Student: Which surface of the target does this nanobody cover? The target is a bacterial KH domain-containing protein, possibly just one domain of it.

Target sequence: MDVEKLIRDIVNPLVDNKDAIMIRQMPSGEENEVIMLVIGESNDIARLIGRGGSVADSIRKVVSVAGKLNDKRIRIKFESFESANLE

Starting nanobody: DVQLVESGGGLVQPGGSLRLSCAASGDILGVWIVGWYRQAPGKQRELVATIFDDDFTNYADSVKGRFTISRDNAKNTVYLQMNSLRPEDTAVYYCNALKRLDGGRNPQYWGQGTLVTVSS

A model of the two together, with the target as the first chain:
């Protein structure tokens, strides 16, 4: 199972700069748990989180189904960086 | 702040190789990710390769197997080895450093770019 590709396919339609999205799998220190770190521009990450975290919750629910099929608990963390524009 | 200086760009024939360098100076404590981006005329800047502070690397699909990012911590320099170059690799290549700071702000810093032209 390619969790990175799944997350990328979900988030790409929701962001303005999909080519600046970085996704990395990190160990969490817990067996059978992985952290998927999603890093992007501030406006894009804000959109991926959504009001009250509603978009992020939906993304997490979809991804958790895939994780259960492989006996893994998948946690998604979002991080942002400042815009790349030179202003 | 962090200052980044790219070098190594130039004109090369298809199939050739170049090695880009990104030398970092200034307040480099806390630099988390160093990346190479490129921007061809009329296109958005796109991520090419990244290297994390623990040497984890990632590559765009279009360059996998042809480009290699690496780091020399003694020189505070990140390299992009570009092999099997194609005309579509023609772009200005920018180095980017992302710092990880307390409080959730992750500022980024850009170099001025180095031009790579791949042409017959």
């Amino acid at each position: 199972m390619d969790v990175e590709k799944l997350i990328r396919d979900i988030v790409n339609p929701l962001v303005d700069n999909k080519d600046a999205i970085m996704i990395r799998q990190m160990p969490s220190g817990e067996e059978n748990e992985v952290i998927m770190l999603v890093i992007g521009e501030s406006n894009d990450i804000a959109r991926l989180i959504g009001r009250g975290g509603s978009v992020a919750d939906s993304i997490r629910k979809v991804v958790s189904v895939a994780g259960k099929l492989n006996d893994k608990r998948i946690r998604i963390k979002f991080e942002s960086f400042e815009s790349a524009n030179l202003e | 702040d962090v200052q980044l200086v790219e070098s190594g760009g130039g004109l090369v024939q298809p199939g050739g190789s170049l090695r880009l360098s990104c030398a970092a100076s200034g307040d480099i404590l806390g630099v988390w990710i160093v990346g190479w981006y490129r921007q061809a005329p009329g296109k958005q800047r796109e991520l090419v390769a990244t290297i994390f502070d623990d040497d984890f690397t990632n590559y765009a699909d279009s360059v996998k197997g042809r480009f290699t990012i690496s780091r020399d911590n003694a020189k505070n320099t990140v390299y992009l080895q570009m092999n099997s170059l194609r005309p579509e690799d023609t772009a200005v290549y920018y180095c980017n450093a992302l710092k990880r700071l307390d409080g959730g702000r992750n500022p980024q810093y850009w170099g001025q770019g180095t031009l790579v032209t791949v042409s017959s």

Tutor: Mostly a face of strands, where the target's hydrophobic Met22, Leu37, Ile39 and Phe81 sit alongside charged Arg24, Glu79 and Glu82. All structures and binding outcomes here are computed predictions, not measurements. Numbering is sequential along each chain rather than by an antibody scheme, and replacements are always in the binder.

Student: In the model, does phenylalanine 56 to glutamine, in CDR2, tighten or loosen the complex?

Tutor: It tightens the modelled complex. Phe56 lies against target Arg24, whereas Gln56 rests on target Gln25 and hydrogen-bonds to its backbone. Binder Asp53 also gains a salt bridge to that arginine. These polar contacts may explain the gain, and this becomes the best design so far.

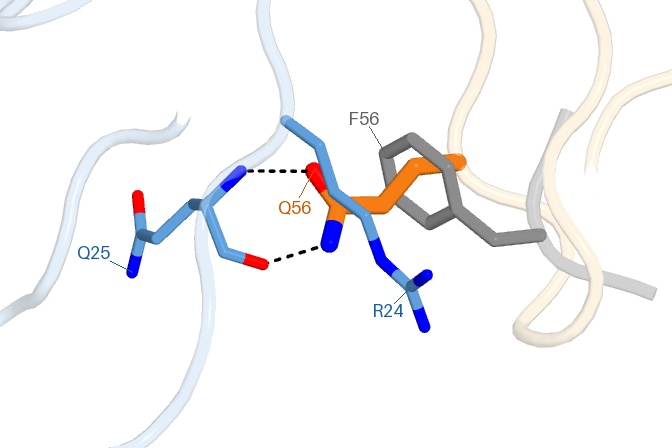
Phenylalanine 56 to glutamine beside Arg24 and Gln25, with the old side chain gray, the new orange and target residues blue. In every panel, a dashed line is a polar contact in that particular model; the description keeps to bonds found in a majority of the models.

Student: Up, down or flat: predicted binding after tryptophan 32 to tyrosine, isoleucine 33 to tyrosine and arginine 100 to glutamate?

Tutor: Far down, with no reliable pose. Trp32 covers target Arg24, Leu37 and Ile39, and Ile33 touches target Met22. Arg100 pairs with target Glu79, which a glutamate could repel, but no single replacement can be blamed.

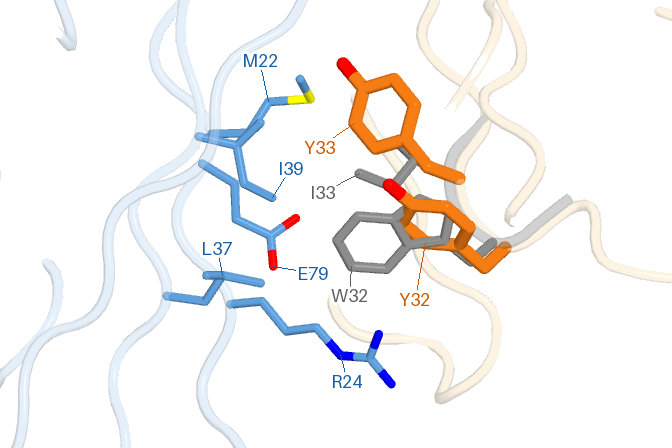
Tryptophan 32 and isoleucine 33 to tyrosine, overlaid on the earlier pose near target Met22, Leu37 and Ile39.

Student: Does phenylalanine 52 to tryptophan strengthen binding?

Tutor: No, predicted binding weakens. The larger ring keeps target Arg24 and trades Ile23 for Leu37, while binder Trp32 and Asp53 lose their hold on the arginine. It may crowd its neighbours.

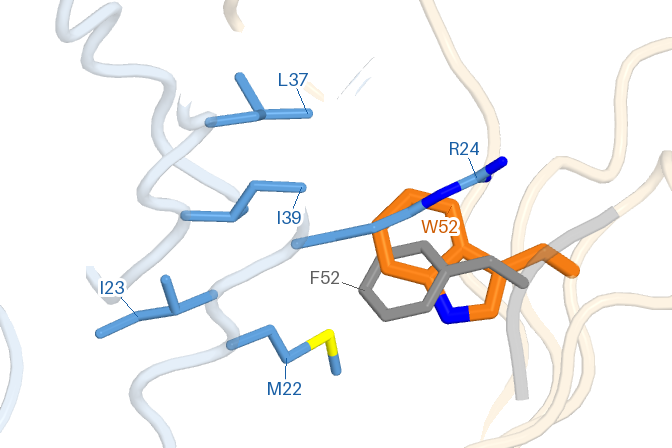
Phenylalanine 52 to tryptophan near target Ile23, Arg24 and Leu37.

Student: Is arginine 105 to asparagine, in CDR3, expected to enhance or reduce affinity?

Tutor: It is expected to reduce it. Arg105 forms a salt bridge with target Glu82, while the short, neutral asparagine finds no lasting partner. Positive charge probably helps here.

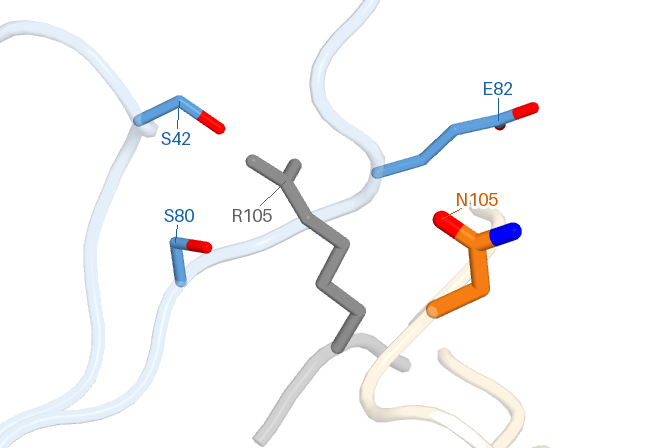
Arginine 105 to asparagine near target Ser80 and Glu82.

Student: How would binding shift with glycine 104 to serine?

Tutor: It is predicted to weaken, and the pose becomes uncertain. Gly104 only grazes target Glu79 and Ser80, so the loop may need glycine's small size or backbone freedom.

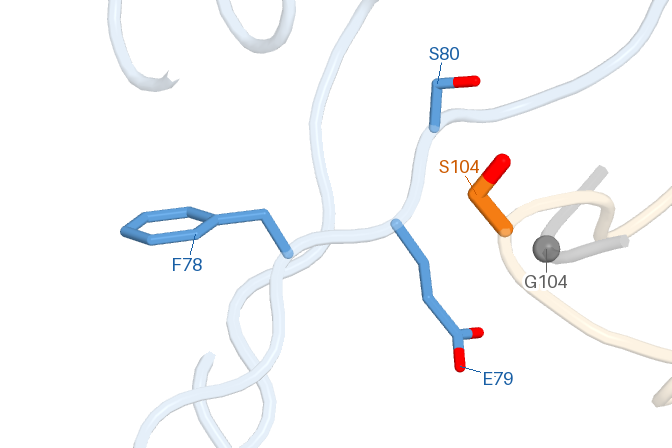
Glycine 104 to serine near target Glu79 and Ser80.

Student: Should I expect leucine 98 to phenylalanine to leave binding intact or change it?

Tutor: Expect a change for the worse. The ring keeps leucine's contact with target Phe81 and adds Met22, but binder Asn106 loses a hydrogen bond to the target's Ser80 backbone. The bulk may nudge CDR3 aside.

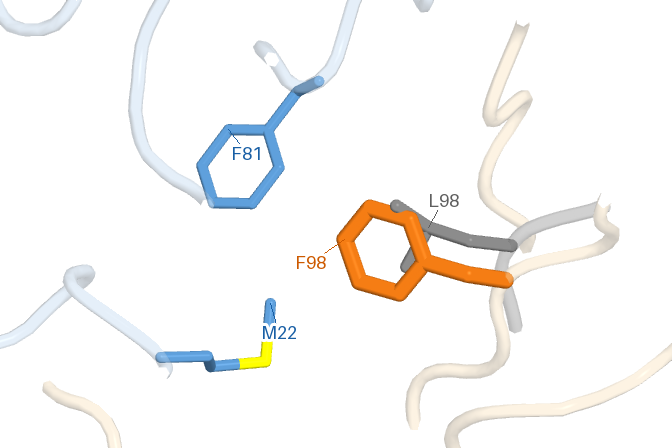
Leucine 98 to phenylalanine near target Met22 and Phe81.

Student: Do threonine 50 to isoleucine, asparagine 58 to leucine and glycine 104 to aspartate tighten or loosen the complex?

Tutor: They loosen it greatly in the model, leaving no trustworthy pose. Thr50 touches target Met22, and Asn58 hydrogen-bonds to target Arg8 and the Ile23 backbone, which leucine's side chain cannot do. The glycine goes too, so the causes are entangled.

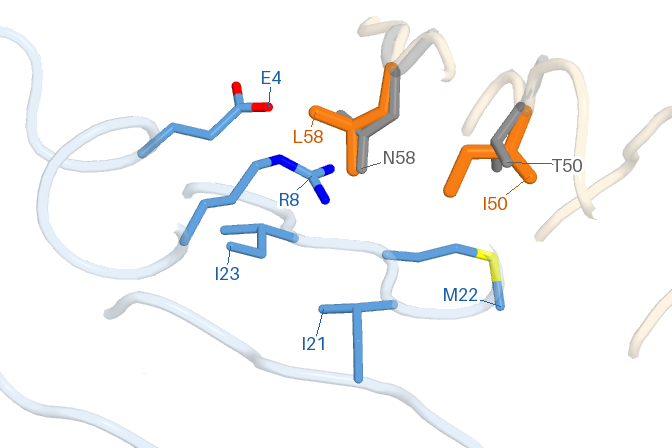
Threonine 50 to isoleucine and asparagine 58 to leucine, overlaid on the earlier pose near target Arg8, Met22 and Ile23.

Student: Up, down or flat after leucine 98 to isoleucine?

Tutor: Predicted binding is about flat. Both residues sit against target Phe81, suggesting that a medium aliphatic side chain suffices. Leucine stays.

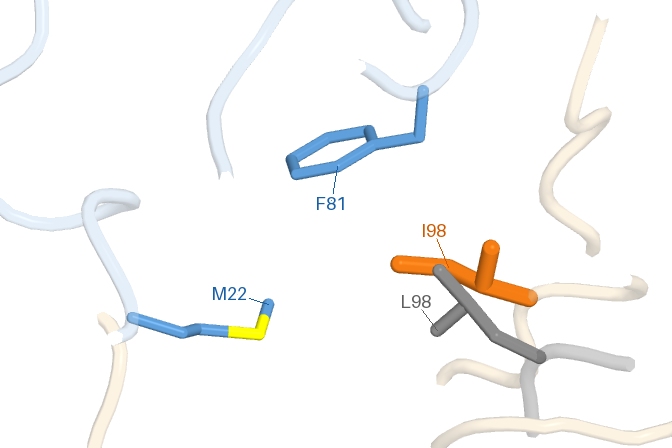
Leucine 98 to isoleucine near target Met22 and Phe81.

Student: Does aspartate 54 to glutamate strengthen binding?

Tutor: No, predicted binding gets much weaker, without a dependable pose. Asp54 forms a salt bridge with target Arg24. Glutamate keeps the charge but is longer, so placement probably matters.

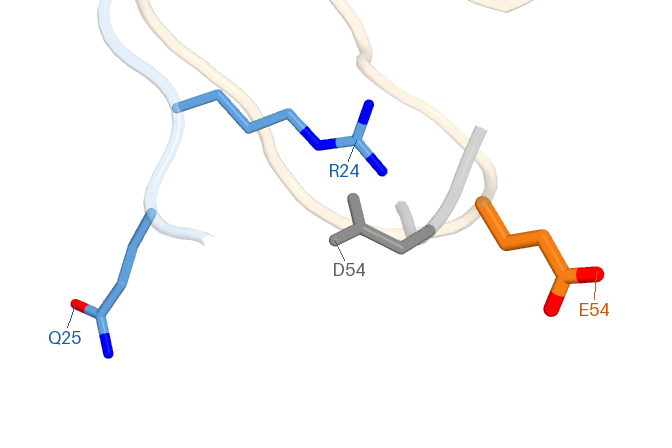
Aspartate 54 to glutamate, overlaid on the earlier pose near target Arg24 and Gln25.

Student: Should phenylalanine 52 to leucine, aspartate 53 to glutamate and glutamine 108 to arginine enhance or reduce affinity?

Tutor: They are expected to reduce it sharply, and the pose is unresolved. Phe52 and Asp53 both engage target Arg24, while Gln108 meets target Phe81 and the Glu82 backbone. Disturbing either patch could be responsible.

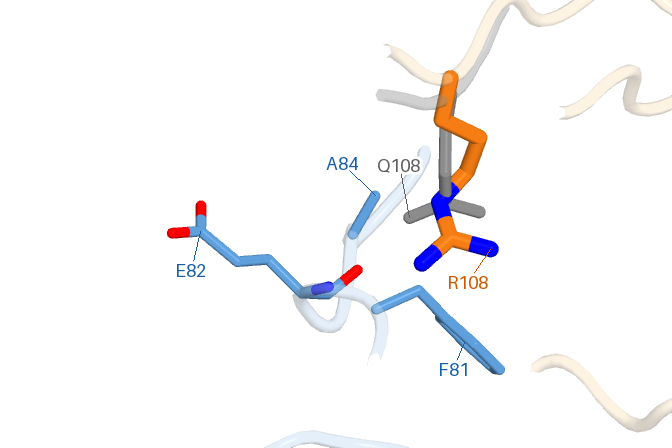
Glutamine 108 to arginine, overlaid on the earlier pose near target Phe81, Glu82 and Ala84.

Student: How would binding shift with isoleucine 33 to leucine, aspartate 54 to asparagine and glycine 104 to arginine?

Tutor: The model suggests it weakens, with no settled pose. Together they reshape a contact with target Met22, remove a charge facing target Arg24 and add bulk to CDR3. Their effects cannot be separated.

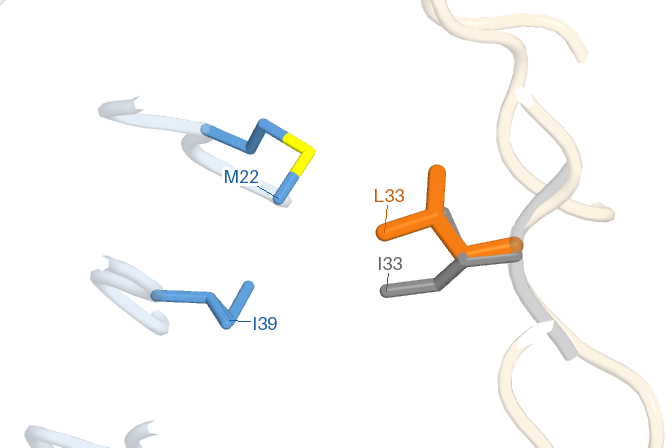
Isoleucine 33 to leucine near target Met22 and Ile39.

Student: Does aspartate 53 to serine leave binding intact or change it?

Tutor: The prediction is much worse, and the pose doubtful. Serine cannot keep the salt bridge to target Arg24, which this particular design seems to rely on.

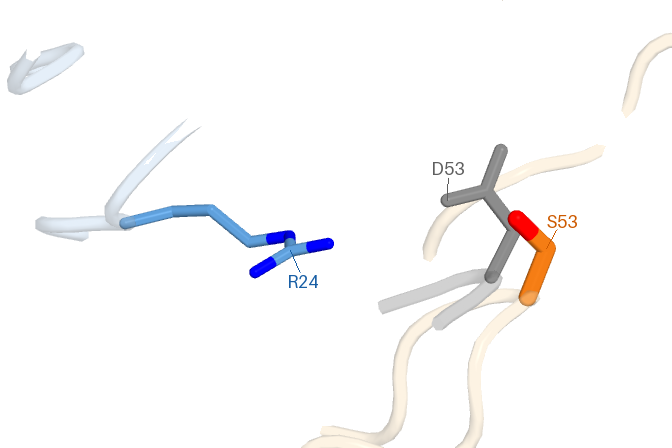
Aspartate 53 to serine beside target Arg24.

Student: Does arginine 105 to lysine tighten or loosen the complex?

Tutor: Neither; the modelled complex holds about as well. Lysine loses the steady bridge to target Glu82, as asparagine does, yet fares better. Perhaps nearby positive charge is enough. Arginine stays.

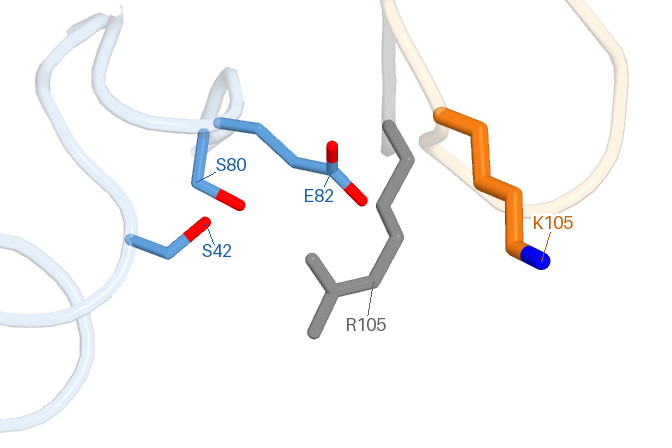
Arginine 105 to lysine near target Ser80 and Glu82.

Student: Up, down or flat after proline 107 to leucine?

Tutor: Far up, in the prediction. Proline has no steady partner, whereas leucine nestles against target Glu82 and Ala84, and binder Gln108 gains a backbone hydrogen bond with that alanine. Removing proline's rigid ring may let CDR3 align with the target's strand. This is now the best design so far.

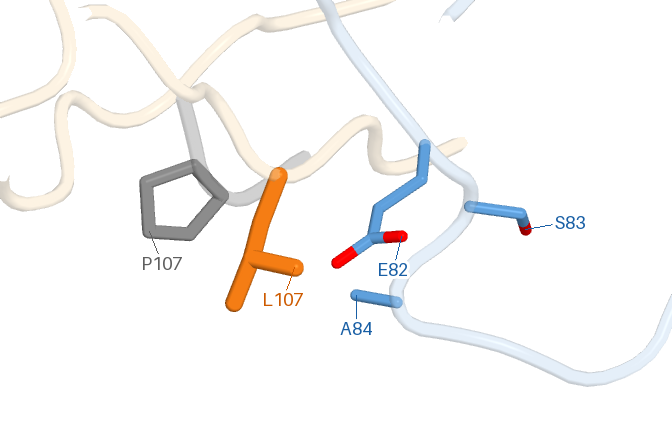
Proline 107 to leucine near target Glu82, Ser83 and Ala84.

Student: Does aspartate 54 to isoleucine strengthen binding?

Tutor: No, predicted binding falls steeply. Isoleucine still touches target Arg24 but cannot form a salt bridge. Taken with the glutamate round, this suggests both charge and short reach matter.

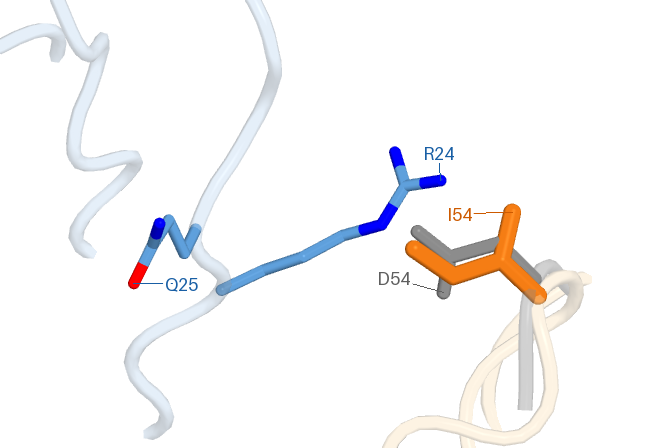
Aspartate 54 to isoleucine near target Arg24 and Gln25.

Student: Should valine 34 to methionine, aspartate 53 to serine and glutamine 56 to tyrosine enhance or reduce affinity?

Tutor: They are expected to enhance it, and all three enter the best design so far. Position 34 has no steady target contact either way. Ser53 gives up the bridge to target Arg24, while Tyr56 leaves target Gln25 to lie against that arginine. The ring might compensate for the serine, which is so costly alone earlier, but Leu107 is now present too, and nothing isolates the cause.

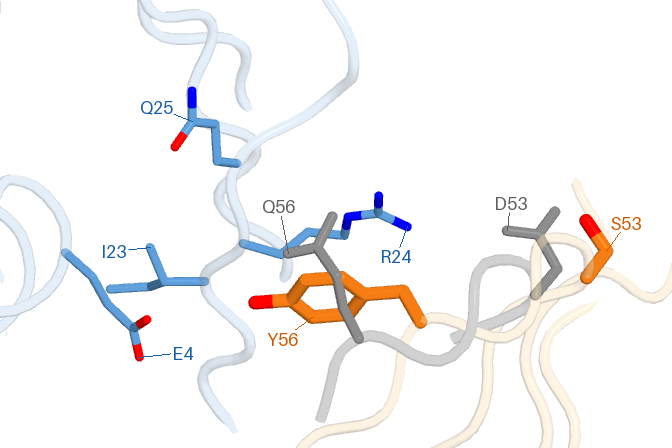
Glutamine 56 to tyrosine and aspartate 53 to serine near target Arg24 and Gln25.

Student: How would binding shift with aspartate 102 to arginine?

Tutor: It is predicted to stay about the same. Neither side chain steadily touches the target, which probably makes the charge reversal unimportant. Aspartate stays.

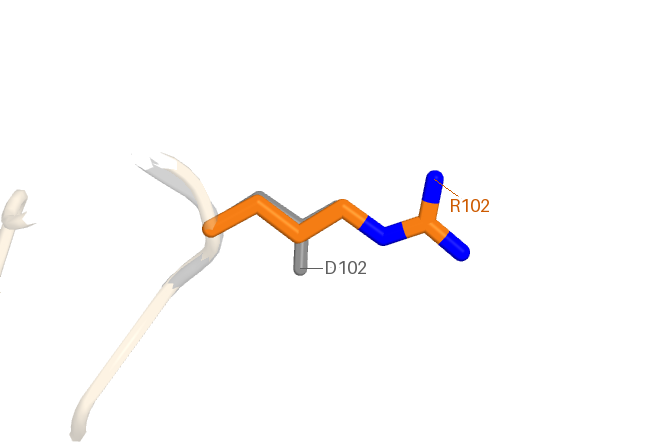
Aspartate 102 to arginine, with no target residue close enough to draw.

Student: Do isoleucine 33 to arginine, arginine 105 to histidine and leucine 107 to phenylalanine leave binding intact or change it?

Tutor: Expect it to be far worse, with no convincing pose. A charge arrives beside the target's hydrophobic Met22 and Ile39, the partner of target Glu82 becomes mostly neutral, and the residue on target Ala84 grows. Any could contribute.

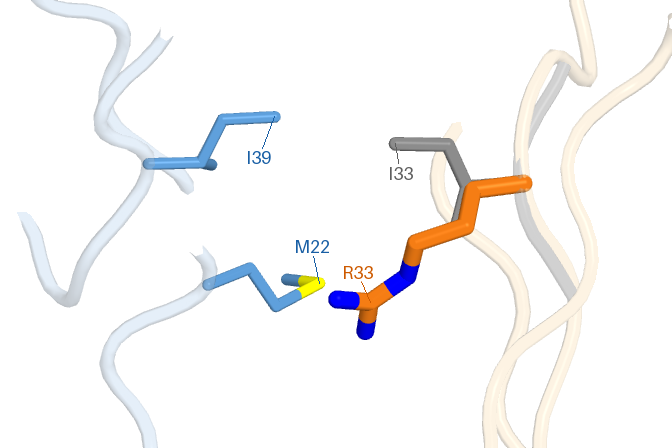
Isoleucine 33 to arginine, overlaid on the earlier pose near target Met22 and Ile39.

Student: Does tyrosine 109 to phenylalanine tighten or loosen the complex?

Tutor: Neither, in the model. Both rings rest on target Ala84, so the hydroxyl seems dispensable. Tyrosine stays.

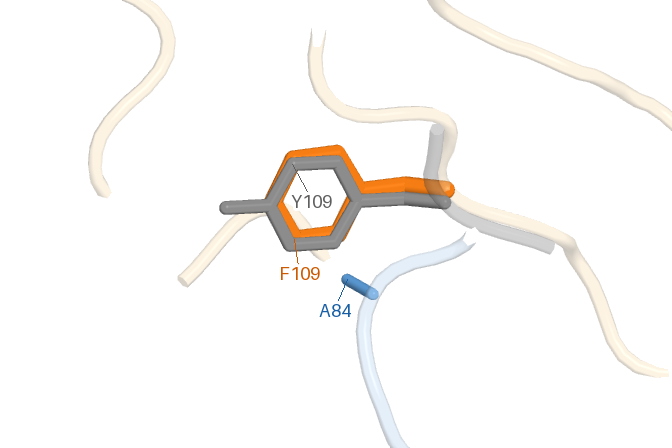
Tyrosine 109 to phenylalanine beside target Ala84.

Student: Which design is best overall?

Tutor: The one carrying valine 34 to methionine, aspartate 53 to serine, phenylalanine 56 to tyrosine by way of glutamine, and proline 107 to leucine. Its predicted binding is far better than the start's, with a confidently modelled interface.

Final nanobody: DVQLVESGGGLVQPGGSLRLSCAASGDILGVWIMGWYRQAPGKQRELVATIFSDDYTNYADSVKGRFTISRDNAKNTVYLQMNSLRPEDTAVYYCNALKRLDGGRNLQYWGQGTLVTVSS

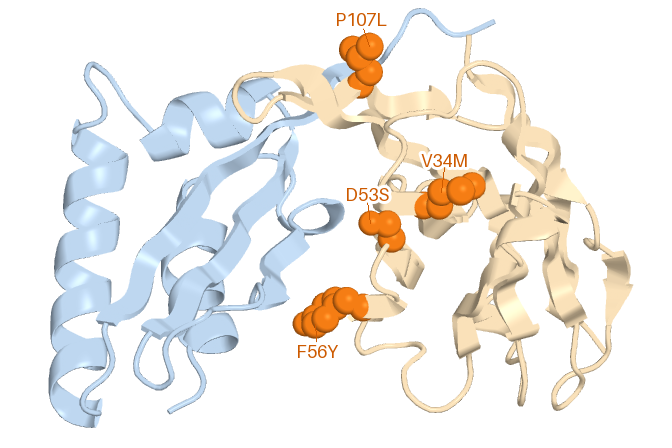
The final complex, target pale blue and binder pale orange, with side chains that differ from the start as orange spheres.

Student: What does this target want from a binder?

Tutor: Around target Arg24, the predictions favor a short acid at binder position 54, flanked by Phe52 and, in the final combination, Tyr56. Binder Trp32 covers target Leu37 and Ile39, while Leu47 and Thr50 cover target Met22.

In CDR3, they favor a medium aliphatic residue at 98 against target Phe81, glycine at 104, positive charge at 105 near target Glu82, and leucine over proline at 107. Binder Arg100 pairs with target Glu79, and Gly104, Asn106 and Gln108 form backbone hydrogen bonds along the target's Ser80 to Ala84.

They argue against extra bulk at binder positions 52, 98 and 104, lengthening or neutralizing Asp54, and removing Asp53 without other changes.